# A nanobody against a phage tail assembly protein

Our target is a phage tail assembly protein from Enterocloster: MGDKTQNETKKESSEAKKDWKIITLKKPVEYQGMEVKEIDLGKLEDLTAQDMNNAYDTYYALGGNRQIMQESTLLFAQIMAAQVTGYQIEVFERMGAKDAMCLKNRVYRFFFLEE

Our starting nanobody is: QVQLQESGGGLVQAGGSLRLSCAASGSTSPIFQAGWYRQAPGKQREFVAISTFVTTRYAGSVKGRFTISRDNAKNTVYLQMNSLEPEDTAVYYCNVLMGARSYWGQGTQVTVSA

Predicted structure:
């Protein structure tokens, strides 16, 4: 029966928030002379409603499926990552599939599972 | 078909300034991402700057001297280059993601003399 480690709980919560928004790629991506090893989604916290409207417009321009919730798609997650990291969207298109699914899940977690 | 028109390059003395422009035409879609890259003779193309709706990012070698900006109404991207050094000599290329595709400019020469 344990006990308590409130300082560790605060530390873990802070580290978990940082850790889960930073994705270390299993397969680094090379694009236009850059090697991308990690995706830092921390600036998702800085998004505004206008930024979301711009992302919706971009989703449709890139051929996103209009008949499903776009926020549940990989394409939407790639758009959000490109917006907040400043990497070209082609970097996210070249990710290995496991890294891409990880990205999709982390972006979804940010918008729908974190309070 | 999207067309990119780059301008603003040329010859300048060290310490001087240039402003590059990249105007996109042929689409009503907004520019999602816009960036600048450069290639010096005998070197690989390297990243210079990028702008999204949310953030900007700069190569370390130009941070503080170069500023990327955009005019969304004109679908135009700018690179203000201050305190130019001979090492900045290169062909500068703009890259935009607009609509469903990424587009590259033909390049504009920037030459910085000592």
């Amino acid at each position: 029966m344990g006990d308590k480690t409130q300082n560790e709980t605060k530390k873990e919560s802070s580290e978990a928030k940082k850790d889960w928004k930073i994705i270390t790629l299993k397969k680094p991506v090379e694009y236009q002379g850059m090697e991308v090893k990690e995706i830092d989604l921390g600036k998702l916290e800085d998004l505004t409603a206008q930024d979301m409207n711009n992302a919706y417009d971009t989703y449709y321009a890139l051929g996103g499926n209009r008949q499903i919730m776009q926020e549940s798609t990989l394409l939407f997650a790639q758009i959000m990552a490109a917006q907040v990291t400043g990497y070209q969207i082609e970097v996210f298109e070249r990710m290995g599939a496991k890294d891409a699914m990880c990205l999709k899940n982390r972006v979804y977690r940010f918008f729908f599972l974190e309070e | 078909q999207v067309q990119l028109q780059e301008s603003g390059g040329g010859l300048v003395q060290a310490g001087g300034s240039l402003r590059l422009s990249c105007a996109a035409s042929g689409s009503t879609s907004p520019i999602f991402q816009a960036g600048w890259y450069r290639q010096a003779p005998g070197k690989q193309r390297e990243f210079v700057a990028i702008s999204t709706f949310v953030t900007t990012r700069y190569a370390g070698s130009v941070k503080g001297r170069f500023t990327i900006s955009r005019d969304n109404a004109k679908n135009t991207v700018y690179l203000q280059m201050n305190s130019l050094e001979p090492e900045d000599t290169a062909v500068y290329y703009c890259n935009v993601l607009m609509g469903a595709r990424s587009y590259w400019g033909q390049g504009t020469q920037v030459t910085v003399s000592a």

The site spans target helices and a loop running from Gly86 to Gln88. The nanobody's CDR1 and CDR2 meet both, its CDR3 reaches target Ile89 and Glu90, and its framework rests against target Gln32, Met34 and Gln88. Numbering is sequential along each chain and follows no antibody scheme.

Every structure and outcome here is computed rather than measured, with a model scoring each interface. We compare each candidate with the parent, the best design so far.

## CDR1 and the flanks of CDR3

We begin in CDR1, with lysine in place of Pro30, and the modelled interface improves. Proline has no lasting partner, whereas lysine hydrogen-bonds to target Asn54 and forms a salt bridge with target Asp57. Its reach and positive charge plausibly suit this polar patch. Lys30 is carried forward.

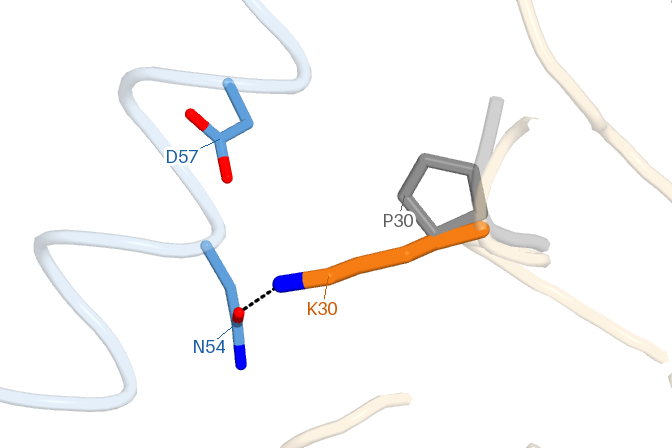
Lysine (orange) in place of Pro30 (gray), with target Asn54 and Asp57 in blue. Each close-up shows one of several predicted models, with close polar atoms joined by dashes; a bond that most other predictions lack is treated as absent in the text.

Next comes threonine in place of Ser102, in CDR3. This candidate is superior by the score and becomes the parent. Both residues hydrogen-bond to target Glu90, so the contacts don't explain the gain. Perhaps threonine's extra methyl group steadies the hydroxyl.

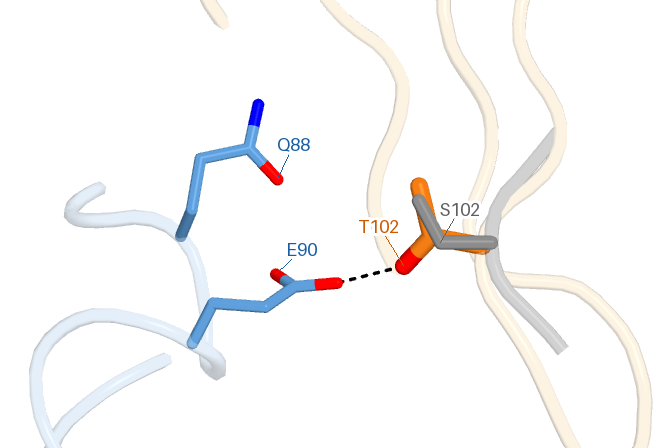
Threonine in place of Ser102, beside target Gln88 and Glu90.

With valine in place of Thr102, the modelled interface deteriorates. Valine has threonine's shape without its hydroxyl, and it only brushes target Gln88 and Glu90. Framework contacts shift too, but the lost hydrogen bond to Glu90 is the simplest explanation.

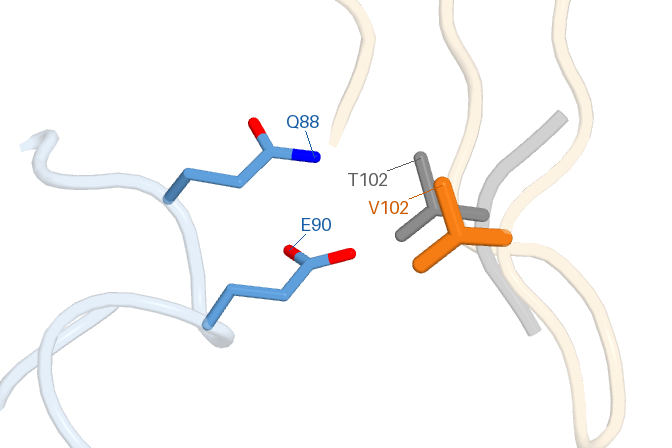
Valine in place of Thr102, beside target Gln88 and Glu90.

Across CDR3, isoleucine in place of Leu97 is far inferior by the score. Leucine nestles against target Ile89, while isoleucine merely grazes that residue and its neighbour Glu90. The two isomers are similarly hydrophobic, which suggests that the position of the branch matters.

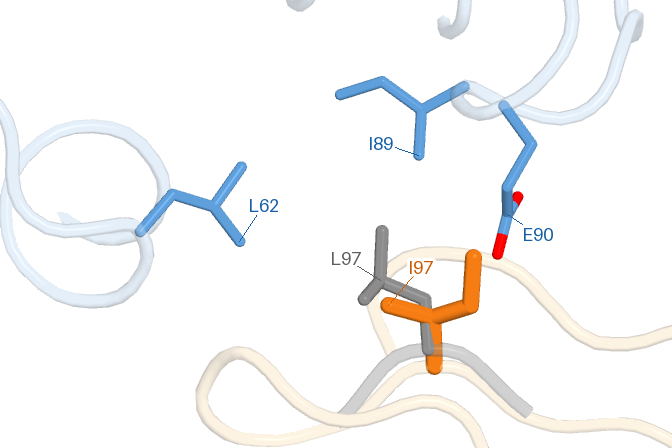
Isoleucine in place of Leu97, near target Leu62, Ile89 and Glu90.

## Around the tip of CDR2

Now take two swaps together: valine in place of Thr55 in CDR2, and proline in place of Ala100 in CDR3. The modelled interface improves, and both are kept. Position 55 trades a hydrogen bond to target Lys43 for packing against it, and still touches target Val84. Proline, like alanine, only skims target Ala61 and Leu62. Valine may suit the lysine's hydrocarbon stem, and proline may stiffen its loop, but we can't credit either alone.

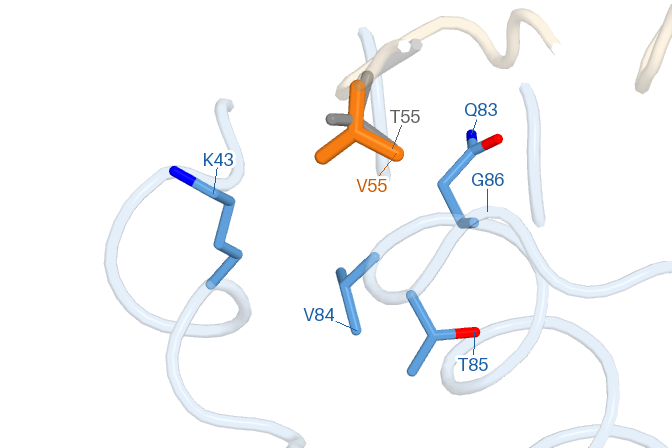
Valine in place of Thr55, with target Lys43 and Val84.

Asparagine in place of Lys30, together with glycine in place of Val55, gives a far inferior score. Neither newcomer holds a contact, so the bond to target Asn54 disappears along with the packing on target Lys43 and Val84. Both are probably too short, and contacts gained elsewhere don't compensate.

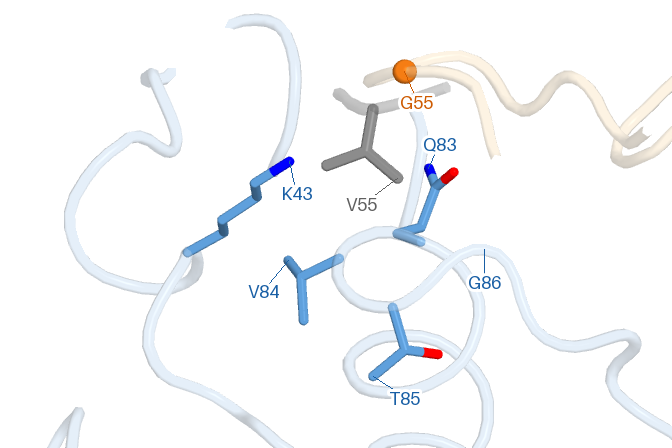
Glycine in place of Val55, with target Lys43 and Val84.

With aspartate in place of Val55 and methionine in place of Pro100, the modelled interface deteriorates sharply. The nanobody can no longer be placed reliably, so we have no new contacts to read. A charge where valine packed could be costly, as could losing proline's rigidity.

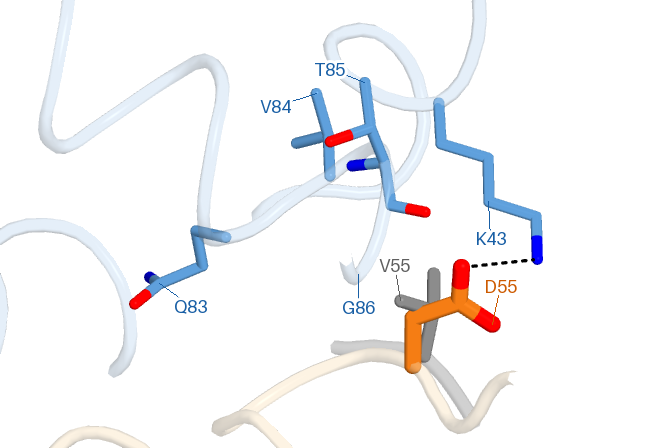
Aspartate in place of Val55, with target Lys43 and Val84.

## CDR3 and the end of CDR1

Isoleucine in place of Leu97 returns, now on the current parent, and is inferior by the score. This time it packs against target Ile89 as leucine does, so the contacts leave the loss unexplained. Still, the predictions prefer leucine in both backgrounds.

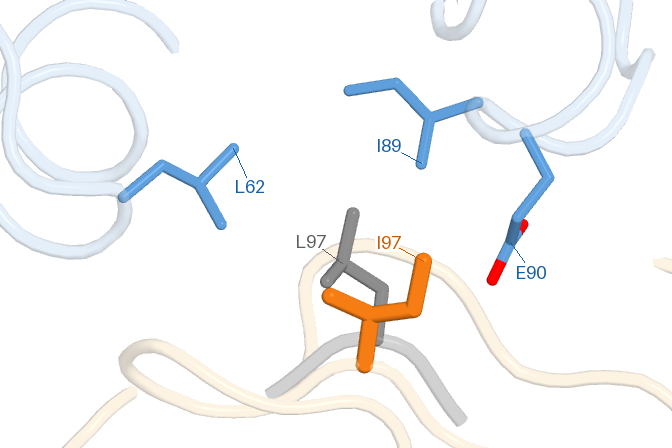
Isoleucine in place of Leu97, with target Leu62, Ile89 and Glu90.

Alanine in place of Gly35, in CDR1, leaves the score essentially unchanged. Either residue makes only glancing contact with target Gln88. There seems to be room for a methyl group but no reward for it, and the parent keeps glycine.

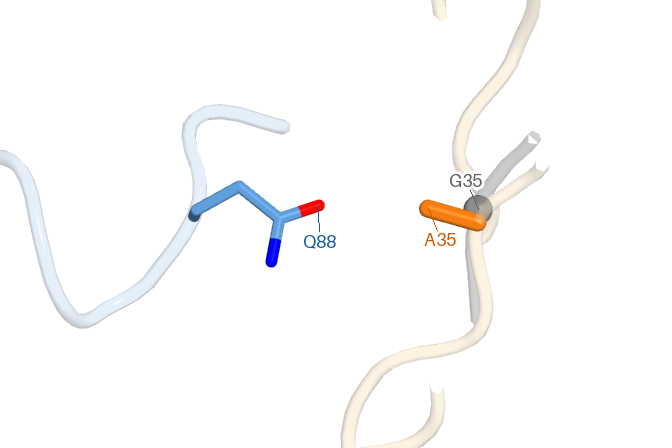
Alanine in place of Gly35, next to target Gln88.

What about serine in place of Thr102? The modelled interface deteriorates. The hydrogen bond to target Glu90 survives, which again suggests that threonine's branch contributes something beyond the hydroxyl.

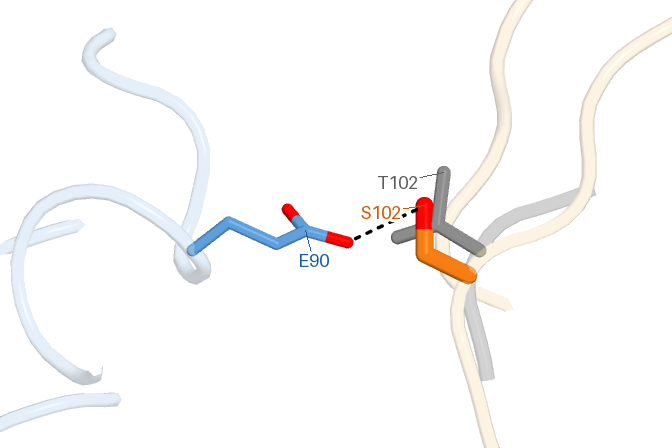
Serine in place of Thr102, next to target Glu90.

A candidate with glutamate in place of Gly99, in CDR3, is far inferior by the score. Glycine lightly touches target Ala61 and Leu62, while glutamate yields no trustworthy arrangement of the complex. A charged side chain may fit poorly by that nonpolar pair, or the loop may need glycine's backbone freedom.

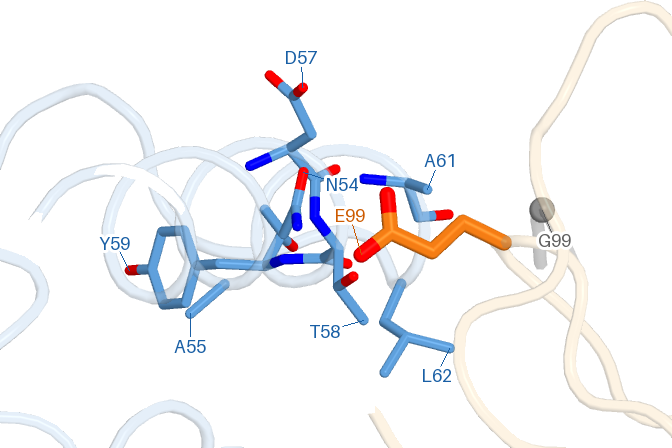
Glutamate in place of Gly99, laid onto the parent's pose near target Thr58, Ala61 and Leu62.

## Along the target's loop and adjoining helices

Here we have glutamine in place of Gly35 and, in CDR2, histidine in place of Arg57. The modelled interface deteriorates. Glutamine gains packing and a hydrogen bond with target Gln88. But where arginine bonds to the backbone of target Gly86 and lies against it and target Tyr87, histidine hardly reaches Gly86. The nanobody's Tyr37, Thr102 and Trp104 also lose contacts, possibly because glutamine crowds the interface, though the swaps aren't separated.

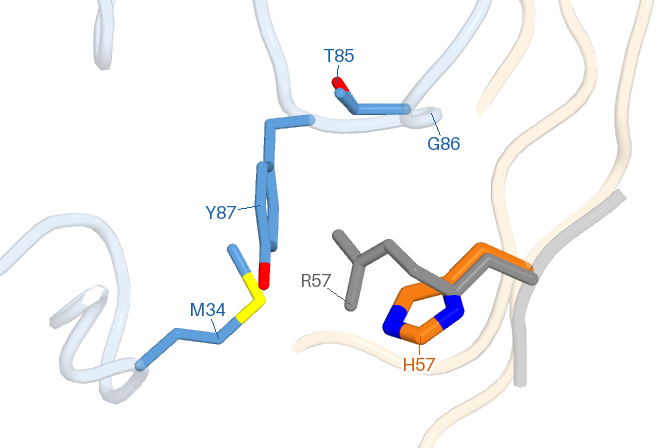
Histidine in place of Arg57, near target Gly86 and Tyr87.

Also in CDR2, aspartate in place of Thr52 is inferior by the score. It still rests on target Gln83 but loses the hydrogen bond to that residue's backbone, and the nanobody's Phe53 loses its packing there. A likely reason is that threonine can donate a hydrogen bond, which a charged carboxylate cannot.

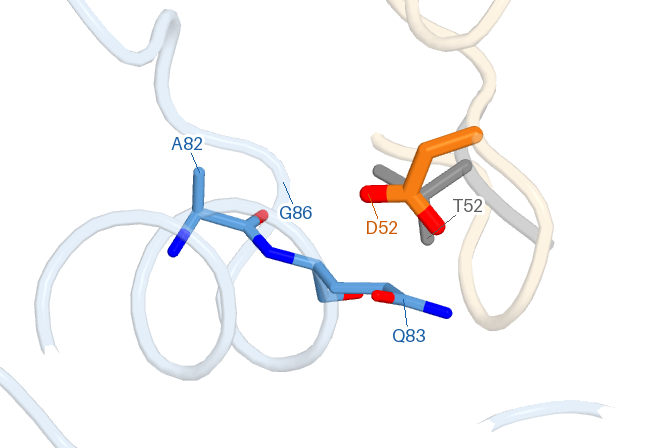
Aspartate in place of Thr52, near target Ala82, Gln83 and Gly86.

With threonine in place of Arg57, the score holds about level, and the parent stays. Threonine only grazes target Thr85 and Gly86, giving up arginine's backbone bond and packing. Those contacts apparently bring little net benefit, however convincing they look.

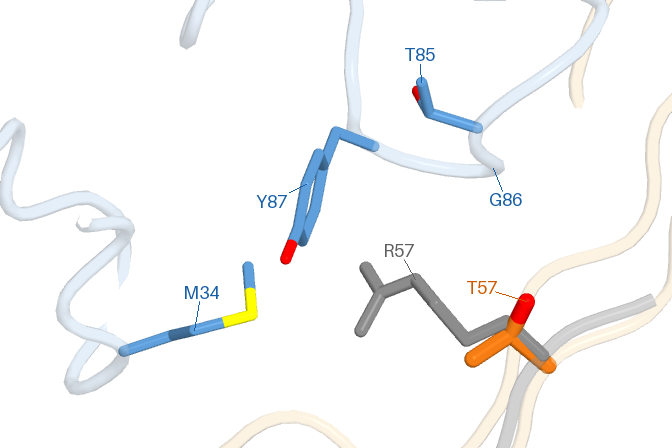
Threonine in place of Arg57, near target Thr85, Gly86 and Tyr87.

Pair valine in place of Arg57 with isoleucine in place of Gly99, and the modelled interface deteriorates greatly. Valine makes the same faint contacts that threonine did, while isoleucine now presses on target Ala61. Since threonine is tolerated at 57 and glutamate is costly at 99, suspicion falls on the loss of glycine, although neither swap is tested alone.

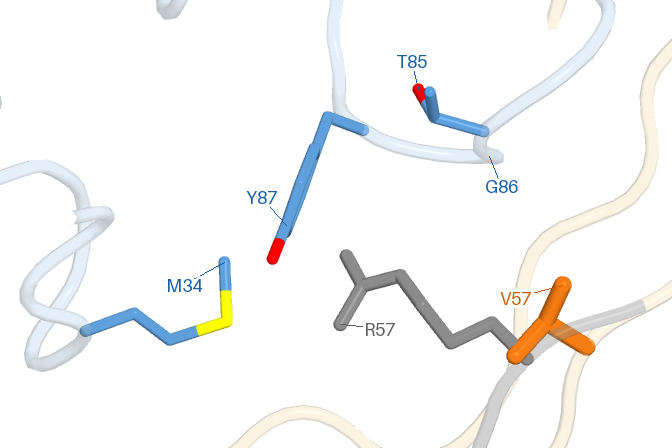
Valine in place of Arg57, near target Thr85, Gly86 and Tyr87.

Glycine in place of Thr102 proves inferior by the score. Without a side chain, the position loses its hold on target Glu90. The nanobody's Arg45 gains a bond to target Gln32 and its Phe32 gains packing on target Ala82, apparently too little to compensate.

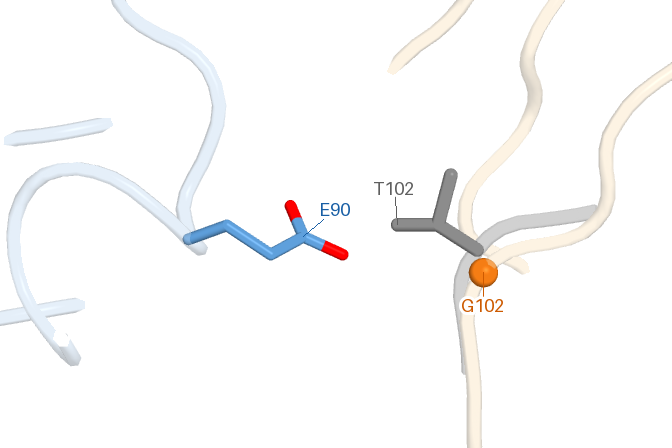
Glycine in place of Thr102, with target Glu90.

Threonine in place of Val55 and serine in place of Thr102 restore two starting residues, and the modelled interface deteriorates. Thr55 regains its hydrogen bond to target Lys43, and Ser102 keeps the one to target Glu90. Serine is already unfavorable alone, so we can't tell what position 55 contributes.

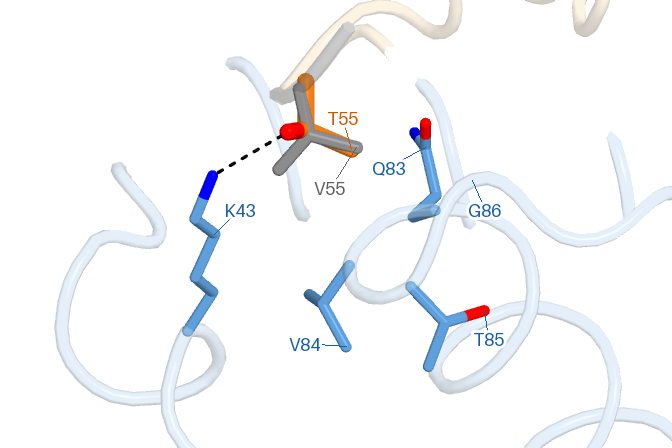
Threonine in place of Val55, with target Lys43 and Val84.

Tyrosine in place of Thr52 is far inferior by the score. Threonine's bond to the backbone of target Gln83 goes. The ring spreads over target Ala82, Gln83, Gly86 and Tyr87, and the new residue bonds to the backbone of target Tyr87 and Ile89. Meanwhile the nanobody's Gln33 loses its own bond to Tyr87, and its Tyr37 and Leu97 lose packing. The bulky side chain seems to win contacts by displacing its neighbours.

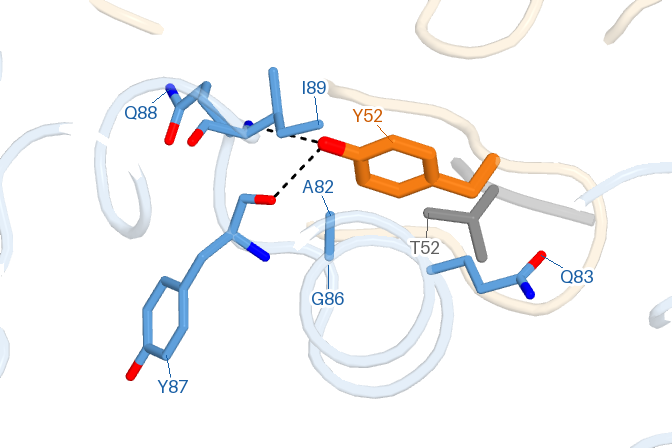
Tyrosine in place of Thr52, among target Ala82, Gln83, Gly86, Tyr87 and Ile89.

## The whole interface

The best design carries Lys30, Val55, Pro100 and Thr102. It is far superior to the start by the score, and its interface is predicted with confidence.

Its sequence is: QVQLQESGGGLVQAGGSLRLSCAASGSTSKIFQAGWYRQAPGKQREFVAISTFVVTRYAGSVKGRFTISRDNAKNTVYLQMNSLEPEDTAVYYCNVLMGPRTYWGQGTQVTVSA

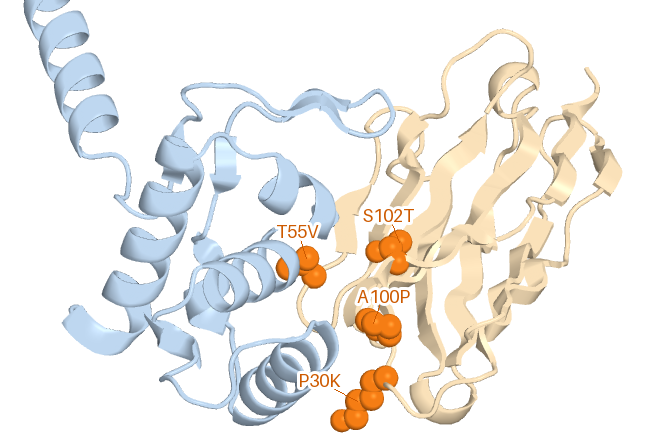
The final complex, with the target pale blue, the nanobody pale orange and the side chains that differ from the start as orange spheres.

So what does this target want from a binder? In the predictions, the nanobody's Gln33 and Thr52 hydrogen-bond to the target's backbone, while its Tyr37 and Ile50 hold target Gln88 and its Phe32 sits against target Thr58, Ile79 and Gln83. Of these binder positions only 52 is varied, and there a small hydrogen-bond donor fares best.

Around that core, the predictions favor a long, positive lysine at 30 reaching target Asn54, leucine at 97 against target Ile89, and threonine at 102, with both hydroxyl and branch, facing target Glu90. They favor nonpolar valine at 55 and proline at 100 as a pair. Position 35 tolerates alanine, and 57 tolerates threonine.

They argue against aspartate or a large ring at 52, isoleucine at 97, and bulk or charge in place of Gly99. Glycine and aspartate at 55 are suspect too, though seen only in double swaps. Finally, they disfavor new contacts that come at the expense of those already surrounding the target's loop.